The site on the Prevent-host-death protein poses a problem of mixed chemistry. Its helices display alanines, branched aliphatic side chains and a phenylalanine, interspersed with acidic and basic residues. A binder has to cover the nonpolar surface while giving the nearby charges either a partner or access to water.

The target sequence is: MSVTLERKVFQSSELSRQPLPVFEAATVEPVEITRRDDDTLVLMSKRENDARDRLLELAAQIIAITVEDDPRPLGERCADVFNWMWALDAVDREQCALDLIRASRASFATKKAYLAMTELASWQATAAALADDLSNEPIQWHDINEPVEKP

We start from this 92-residue minibinder: MIEVVAYDSEDGYAELKDGDEIRAHHDADDALSFFAAIFRRMTAIEFRGFLKRYRNPSELLAFLEKNGLLDELSPEQLEALQEAIEAEEKAQ

The two are predicted to dock like this:
């Protein structure tokens, strides 16, 4: 198992005296900051925090989709919520839905939000590339046949 | 067109492999398996964050009761769900 075994811990005095090592560690993964008479705090990058928020949002969306009694294929139901999936063909829509579910389960099992977020970003990029290909059809029809006219 | 992927169907999706058309299969029971897998892995804090993003905690409770999934929630998760329902009622 390659999951990080423990979170690095710093005292608040260490942060005050030498902040750079603490910031560098927190950029890699969340760290704990202990305080003498107060609750321990967690310090993490904004990127990590945003990824965790996005993971919870993704999970809520998937759960809402599955609670509905809808006989359509899962990919179509997901595409009604994630509209960019409509640029995918039917096979890819279904695979995308499965990949997002699997990546979400993996993210919760490992506590690594980036697994789900990377999968989501990858499929979004694929959908965007396909949409660009469809929009790049030749327009020789207008350039060849007609003078420039108002629409 | 060719079969897609060997996918373990713990979530209820069947693999289609024979060079036939690709088929995705999703039953209601598969959705229940997904719920169990996700909630079982959430900490209480993560579950509270999930509940803030899910619009209708009363509907979720009813769904879990109907499908026998309440036992999949930890005591702390059940407490969080009840608190979310109470907050929803006060907001009305």

Every structure and binding effect here is computed rather than measured. Mutations are always in the binder, and each mutant is compared with the working design, the best one so far.

In the starting model, the binder's first helix lays F34, F35, I38 and R41 across a surface that includes target I63, R105 and F108. The second helix contributes E46, F50 and R53, the following loop adds Y54, and the third helix reaches target V67 through E59 and F63.

If we introduce E46Y, we see far looser predicted binding. The glutamate rests against target F108 and forms a salt bridge with target K111, whereas the tyrosine mutant cannot be placed reliably. Losing the charge pair is a likely cause, though the added bulk may contribute. We keep E46.

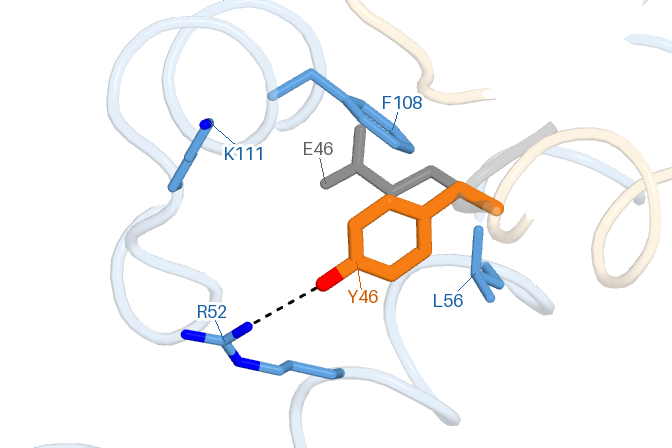
E46Y near target F108 and K111, with the old side chain in gray, the new one in orange and target residues in blue. These views use one predicted model apiece and draw its polar contacts as dashes; only those that persist from model to model count as bonds in the text.

The computed binding call for I38L is a gain. In the first helix, isoleucine meets only target F108, while leucine also reaches I63 and R105 as the binder shifts. Removing a beta-branched side chain may let the helix seat more comfortably. I38L enters the working design.

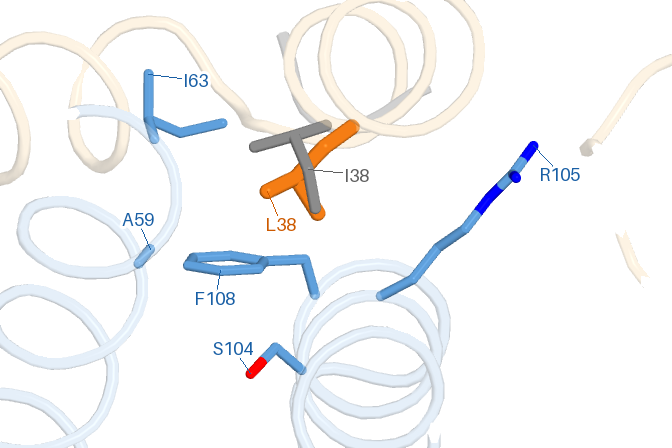
I38L with target I63, R105 and F108.

Next comes F39Y, and the modelled hold on the target is far looser. This first-helix phenylalanine lies against target I63, and with tyrosine no dependable binding mode emerges. The only addition is a hydroxyl, which probably lands in nonpolar surroundings without a partner. F39 stays.

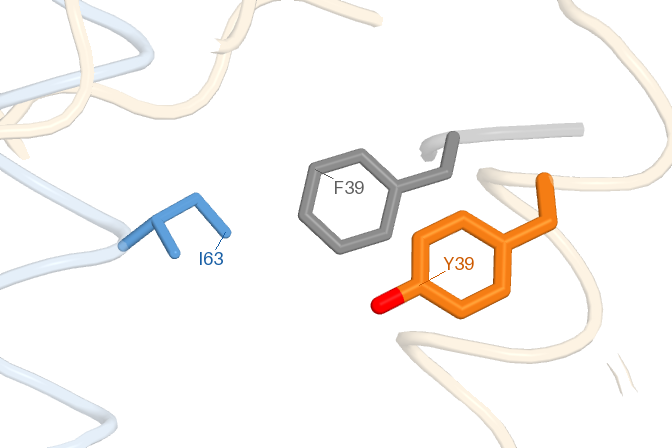
F39Y laid onto the earlier design's pose, beside target I63.

With F50M, we see tighter predicted binding. The binder moves, but this second-helix position still covers target A59, A60 and I63. Since the partners are the same, I infer that flexible methionine follows this alanine-rich surface better than a rigid ring does. F50M is carried forward with I38L.

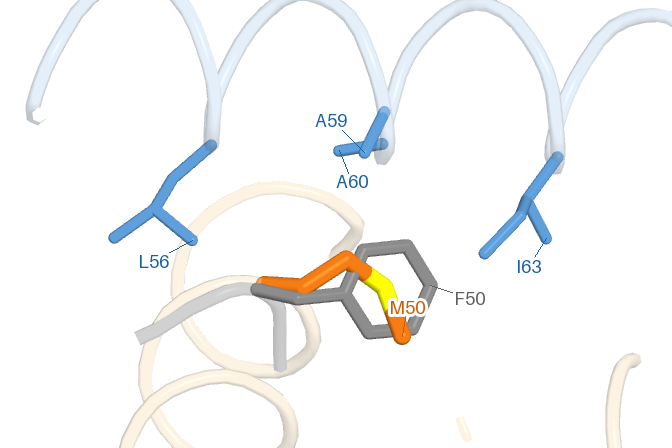
F50M with target L56, A59, A60 and I63.

For F35W, the computed call is a loss of binding. In the working design, F35 contacts target I63 and T66. Tryptophan keeps both, adds target I62 and hydrogen bonds to T66, but the binder shifts and its Y54 leaves target A60. Accommodating the larger ring seems to cost more than the new contacts return, and the mutant is dropped.

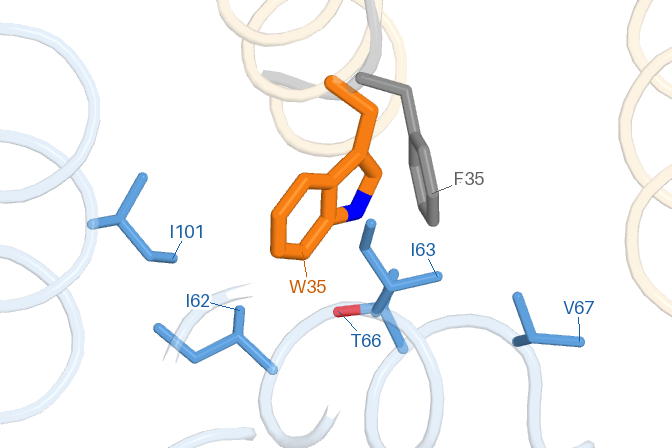
F35W among target I62, I63, T66 and V67.

Change F63 to isoleucine, F63I, and the predicted hold is looser. From the third helix, the ring spans target T66 and V67, while isoleucine reaches only V67. In the shifted complex, binder F35 gains target V67 and binder L38 gains target R105, but binder F34 loses target I62. The rearrangement apparently cannot make up for the ring, so we retain F63.

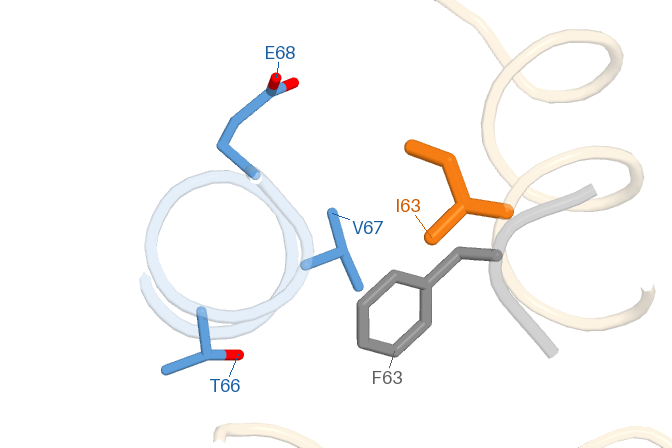
F63I beside target T66, V67 and E68.

If we introduce F35Y, modelled binding weakens. The binder shifts, and tyrosine stays on target I63 while exchanging nonpolar contact with target T66 for a hydrogen bond. That bond may not repay the cost of stripping water from the hydroxyl. The working design is unchanged.

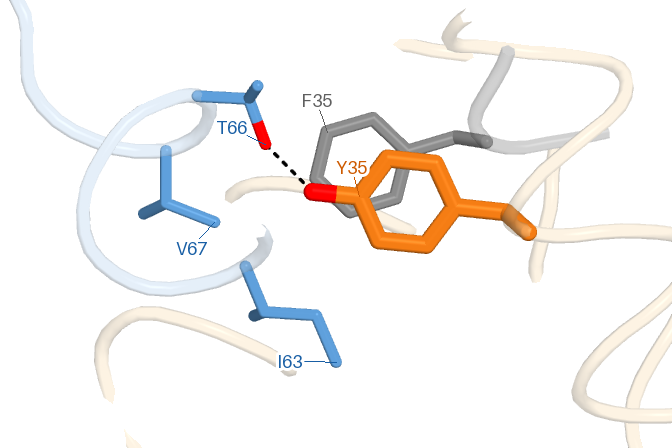
F35Y with target I63, T66 and V67.

The binding prediction for M50S is a large loss. Methionine covers target A59, A60 and I63, and the serine mutant has no trustworthy placement. A short polar side chain presumably leaves this hydrophobic patch uncovered. M50 stays.

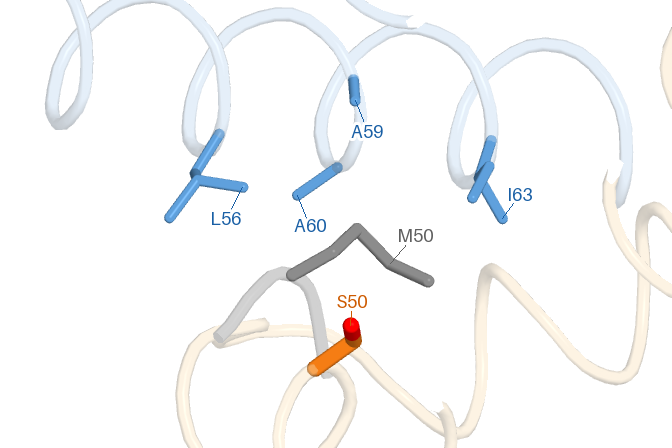
M50S superimposed on the earlier design's pose, with target A59, A60 and I63.

The next mutation is L38A, and the expected hold is neither appreciably tighter nor looser. Leucine at this stage touches target I63 and F108, whereas alanine touches only R105. As the binder resettles, its F34 trades target I62 for R102, and its F35 trades target T66 for I62. This tolerance suggests that the earlier gain owes less to leucine's reach than to replacing isoleucine with a residue better suited to a helix. We keep L38.

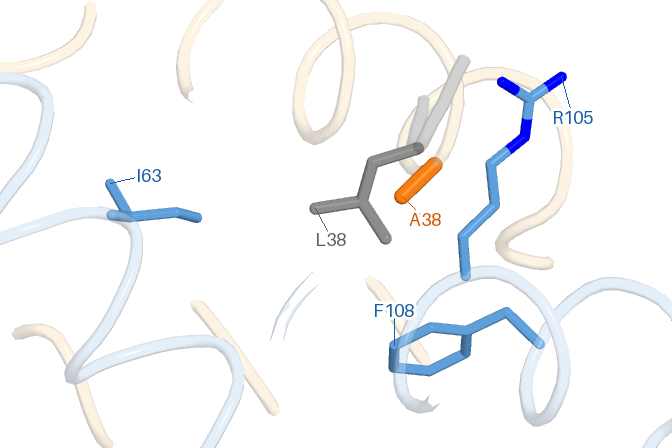
L38A with target I63, R105 and F108.

On introducing T43W, we see much looser predicted binding. This loop threonine only grazes target K111, yet with tryptophan the complex is no longer well defined. The contacts do not explain this, although a bulky ring might disturb the turn between the first two helices. T43 remains.

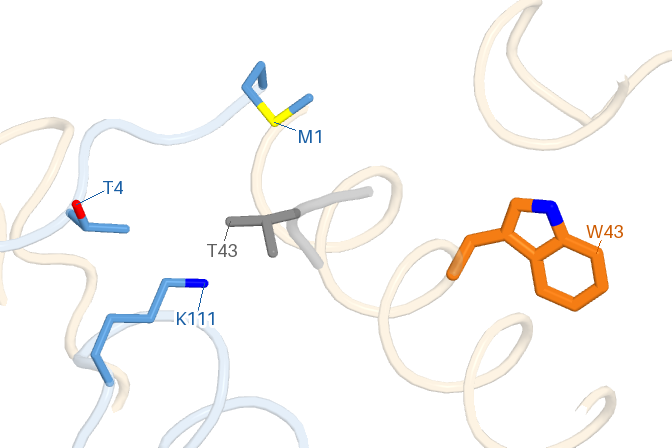
T43W overlaid on the earlier design's pose, near target M1, T4 and K111.

For F35L, the computed binding call is a gain. Leucine keeps the ring's partners, target I63 and T66, while the binder adjusts its position. Taken with tryptophan and tyrosine, this suggests that the spot prefers a compact, wholly nonpolar side chain. F35L joins I38L/F50M in the working design.

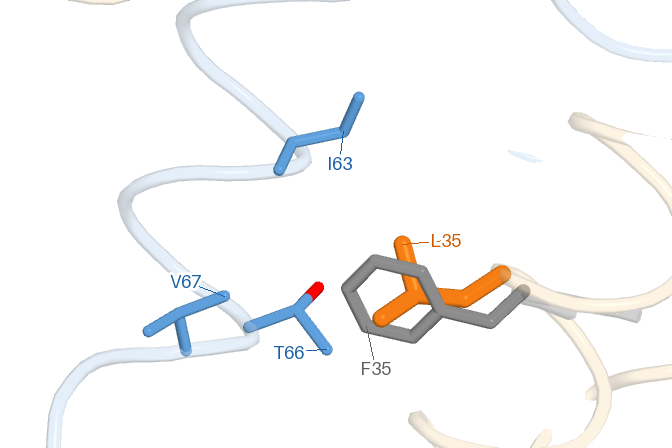
F35L against target I63, T66 and V67.

Make the mutation R41A, and the modelled hold is tighter. Arginine lies along target R105, F108 and A109, with a backbone hydrogen bond to K111. In the shifted complex, alanine retains only target F108 and A109. Removing a positive charge near target R105 and K111 plausibly outweighs the lost contacts. R41A is carried forward too.

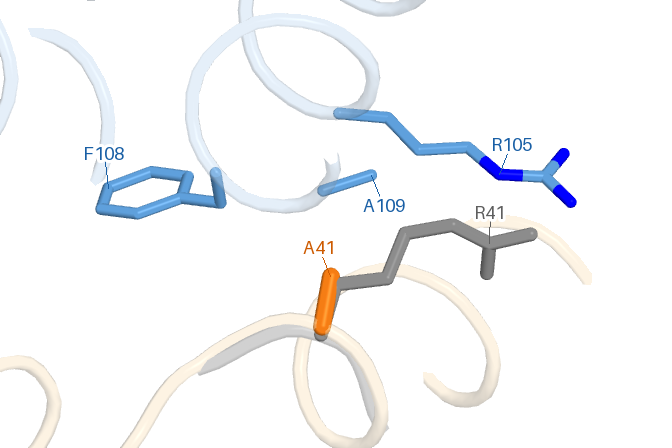
R41A with target R105, F108 and A109.

If we introduce F39S, predicted binding loosens. Phenylalanine contacts target I63, but serine makes no persistent contact with the target, and binder Y54 loses target A60. As with tyrosine, a more polar side chain seems a poor match here. We keep F39.

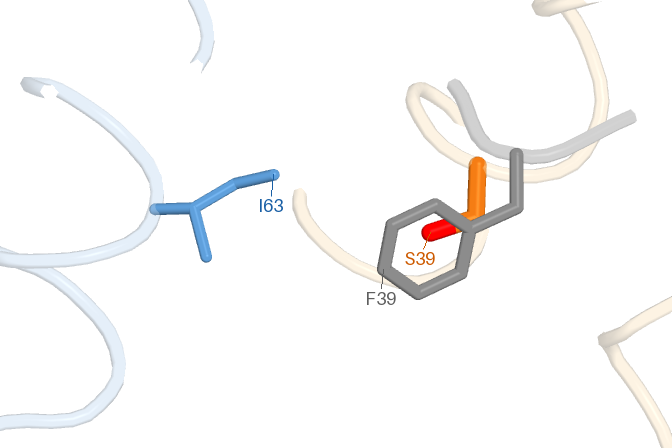
F39S beside target I63.

The computed binding call for G49E is essentially no change. Glycine in the second helix just brushes target L56, and glutamate makes fuller contact with it. A charged side chain against a leucine probably offers little net benefit, and the mutation is not kept.

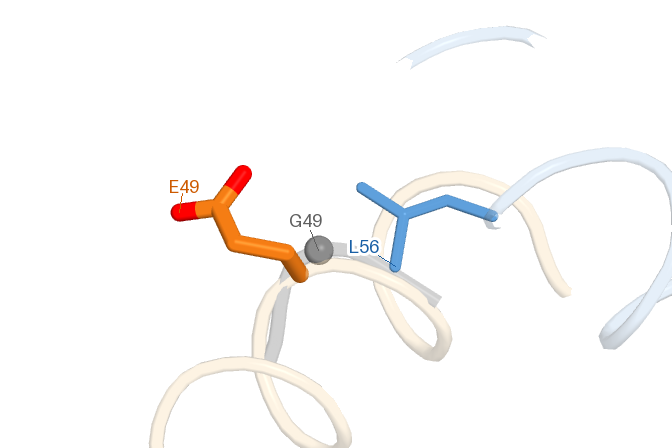
G49E beside target L56.

With the reversion M50F, the predicted hold is looser. The ring touches target A60 and I63 but misses A59, which methionine reaches. This supports the preference for methionine, now with F35L/R41A present, and M50 stays.

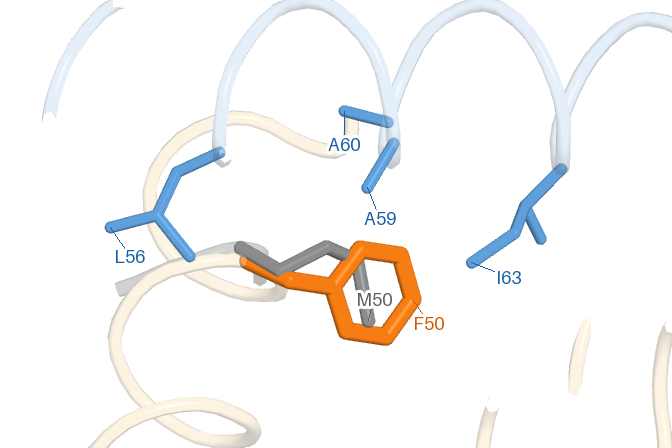
M50F with target L56, A59, A60 and I63.

If we introduce E46M, we see far looser modelled binding. Methionine still lies against target F108 and K111, but it cannot form the salt bridge. Since contact survives without the charge, this mutant points more clearly than E46Y to the ion pair as what matters. We retain E46.

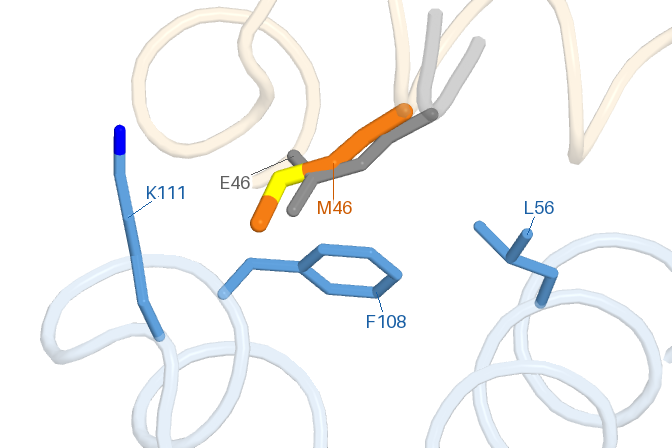
E46M near target L56, F108 and K111.

The best design overall is F35L/I38L/R41A/F50M, which has a confidently modelled interface and is predicted to bind far better than the start.

Its sequence is: MIEVVAYDSEDGYAELKDGDEIRAHHDADDALSFLAALFRAMTAIEFRGMLKRYRNPSELLAFLEKNGLLDELSPEQLEALQEAIEAEEKAQ

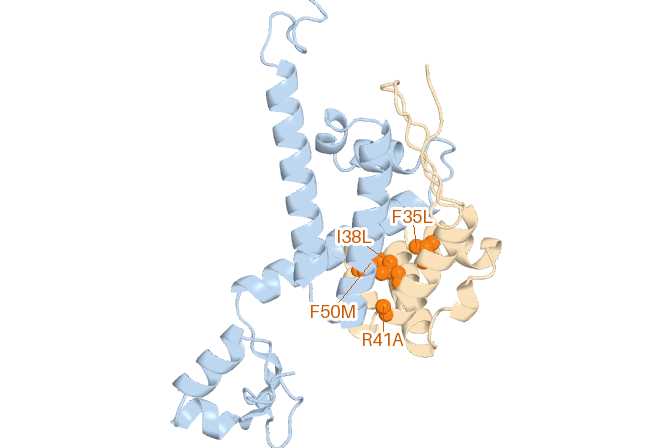
The whole final complex, with the target in pale blue, the binder in pale orange and the F35L/I38L/R41A/F50M side chains as orange spheres.

For this target, the predictions favor a close-fitting nonpolar cluster around target I63, flanked by complementary charges. On the binder, that means a compact aliphatic leucine at 35, phenylalanine at 39 and flexible methionine at 50, with phenylalanine at 63 covering target V67. Facing target R105 and F108, position 38 accepts helix-friendly leucine or alanine, and 41 does better with small, neutral alanine than with arginine. Position 46 calls for glutamate to pair with target K111. Binder R53 also pairs with target D53, and binder F34, M42 and Y54 add nonpolar contacts, though no mutant tests these.

The predictions argue against removing the charge at 46, placing larger or more polar rings at 35, introducing hydroxyls at 39 or 50, trading the ring at 63 for isoleucine, and putting tryptophan in the loop at 43. In these models, matching shape and charge is a better guide than adding contacts or hydrogen bonds.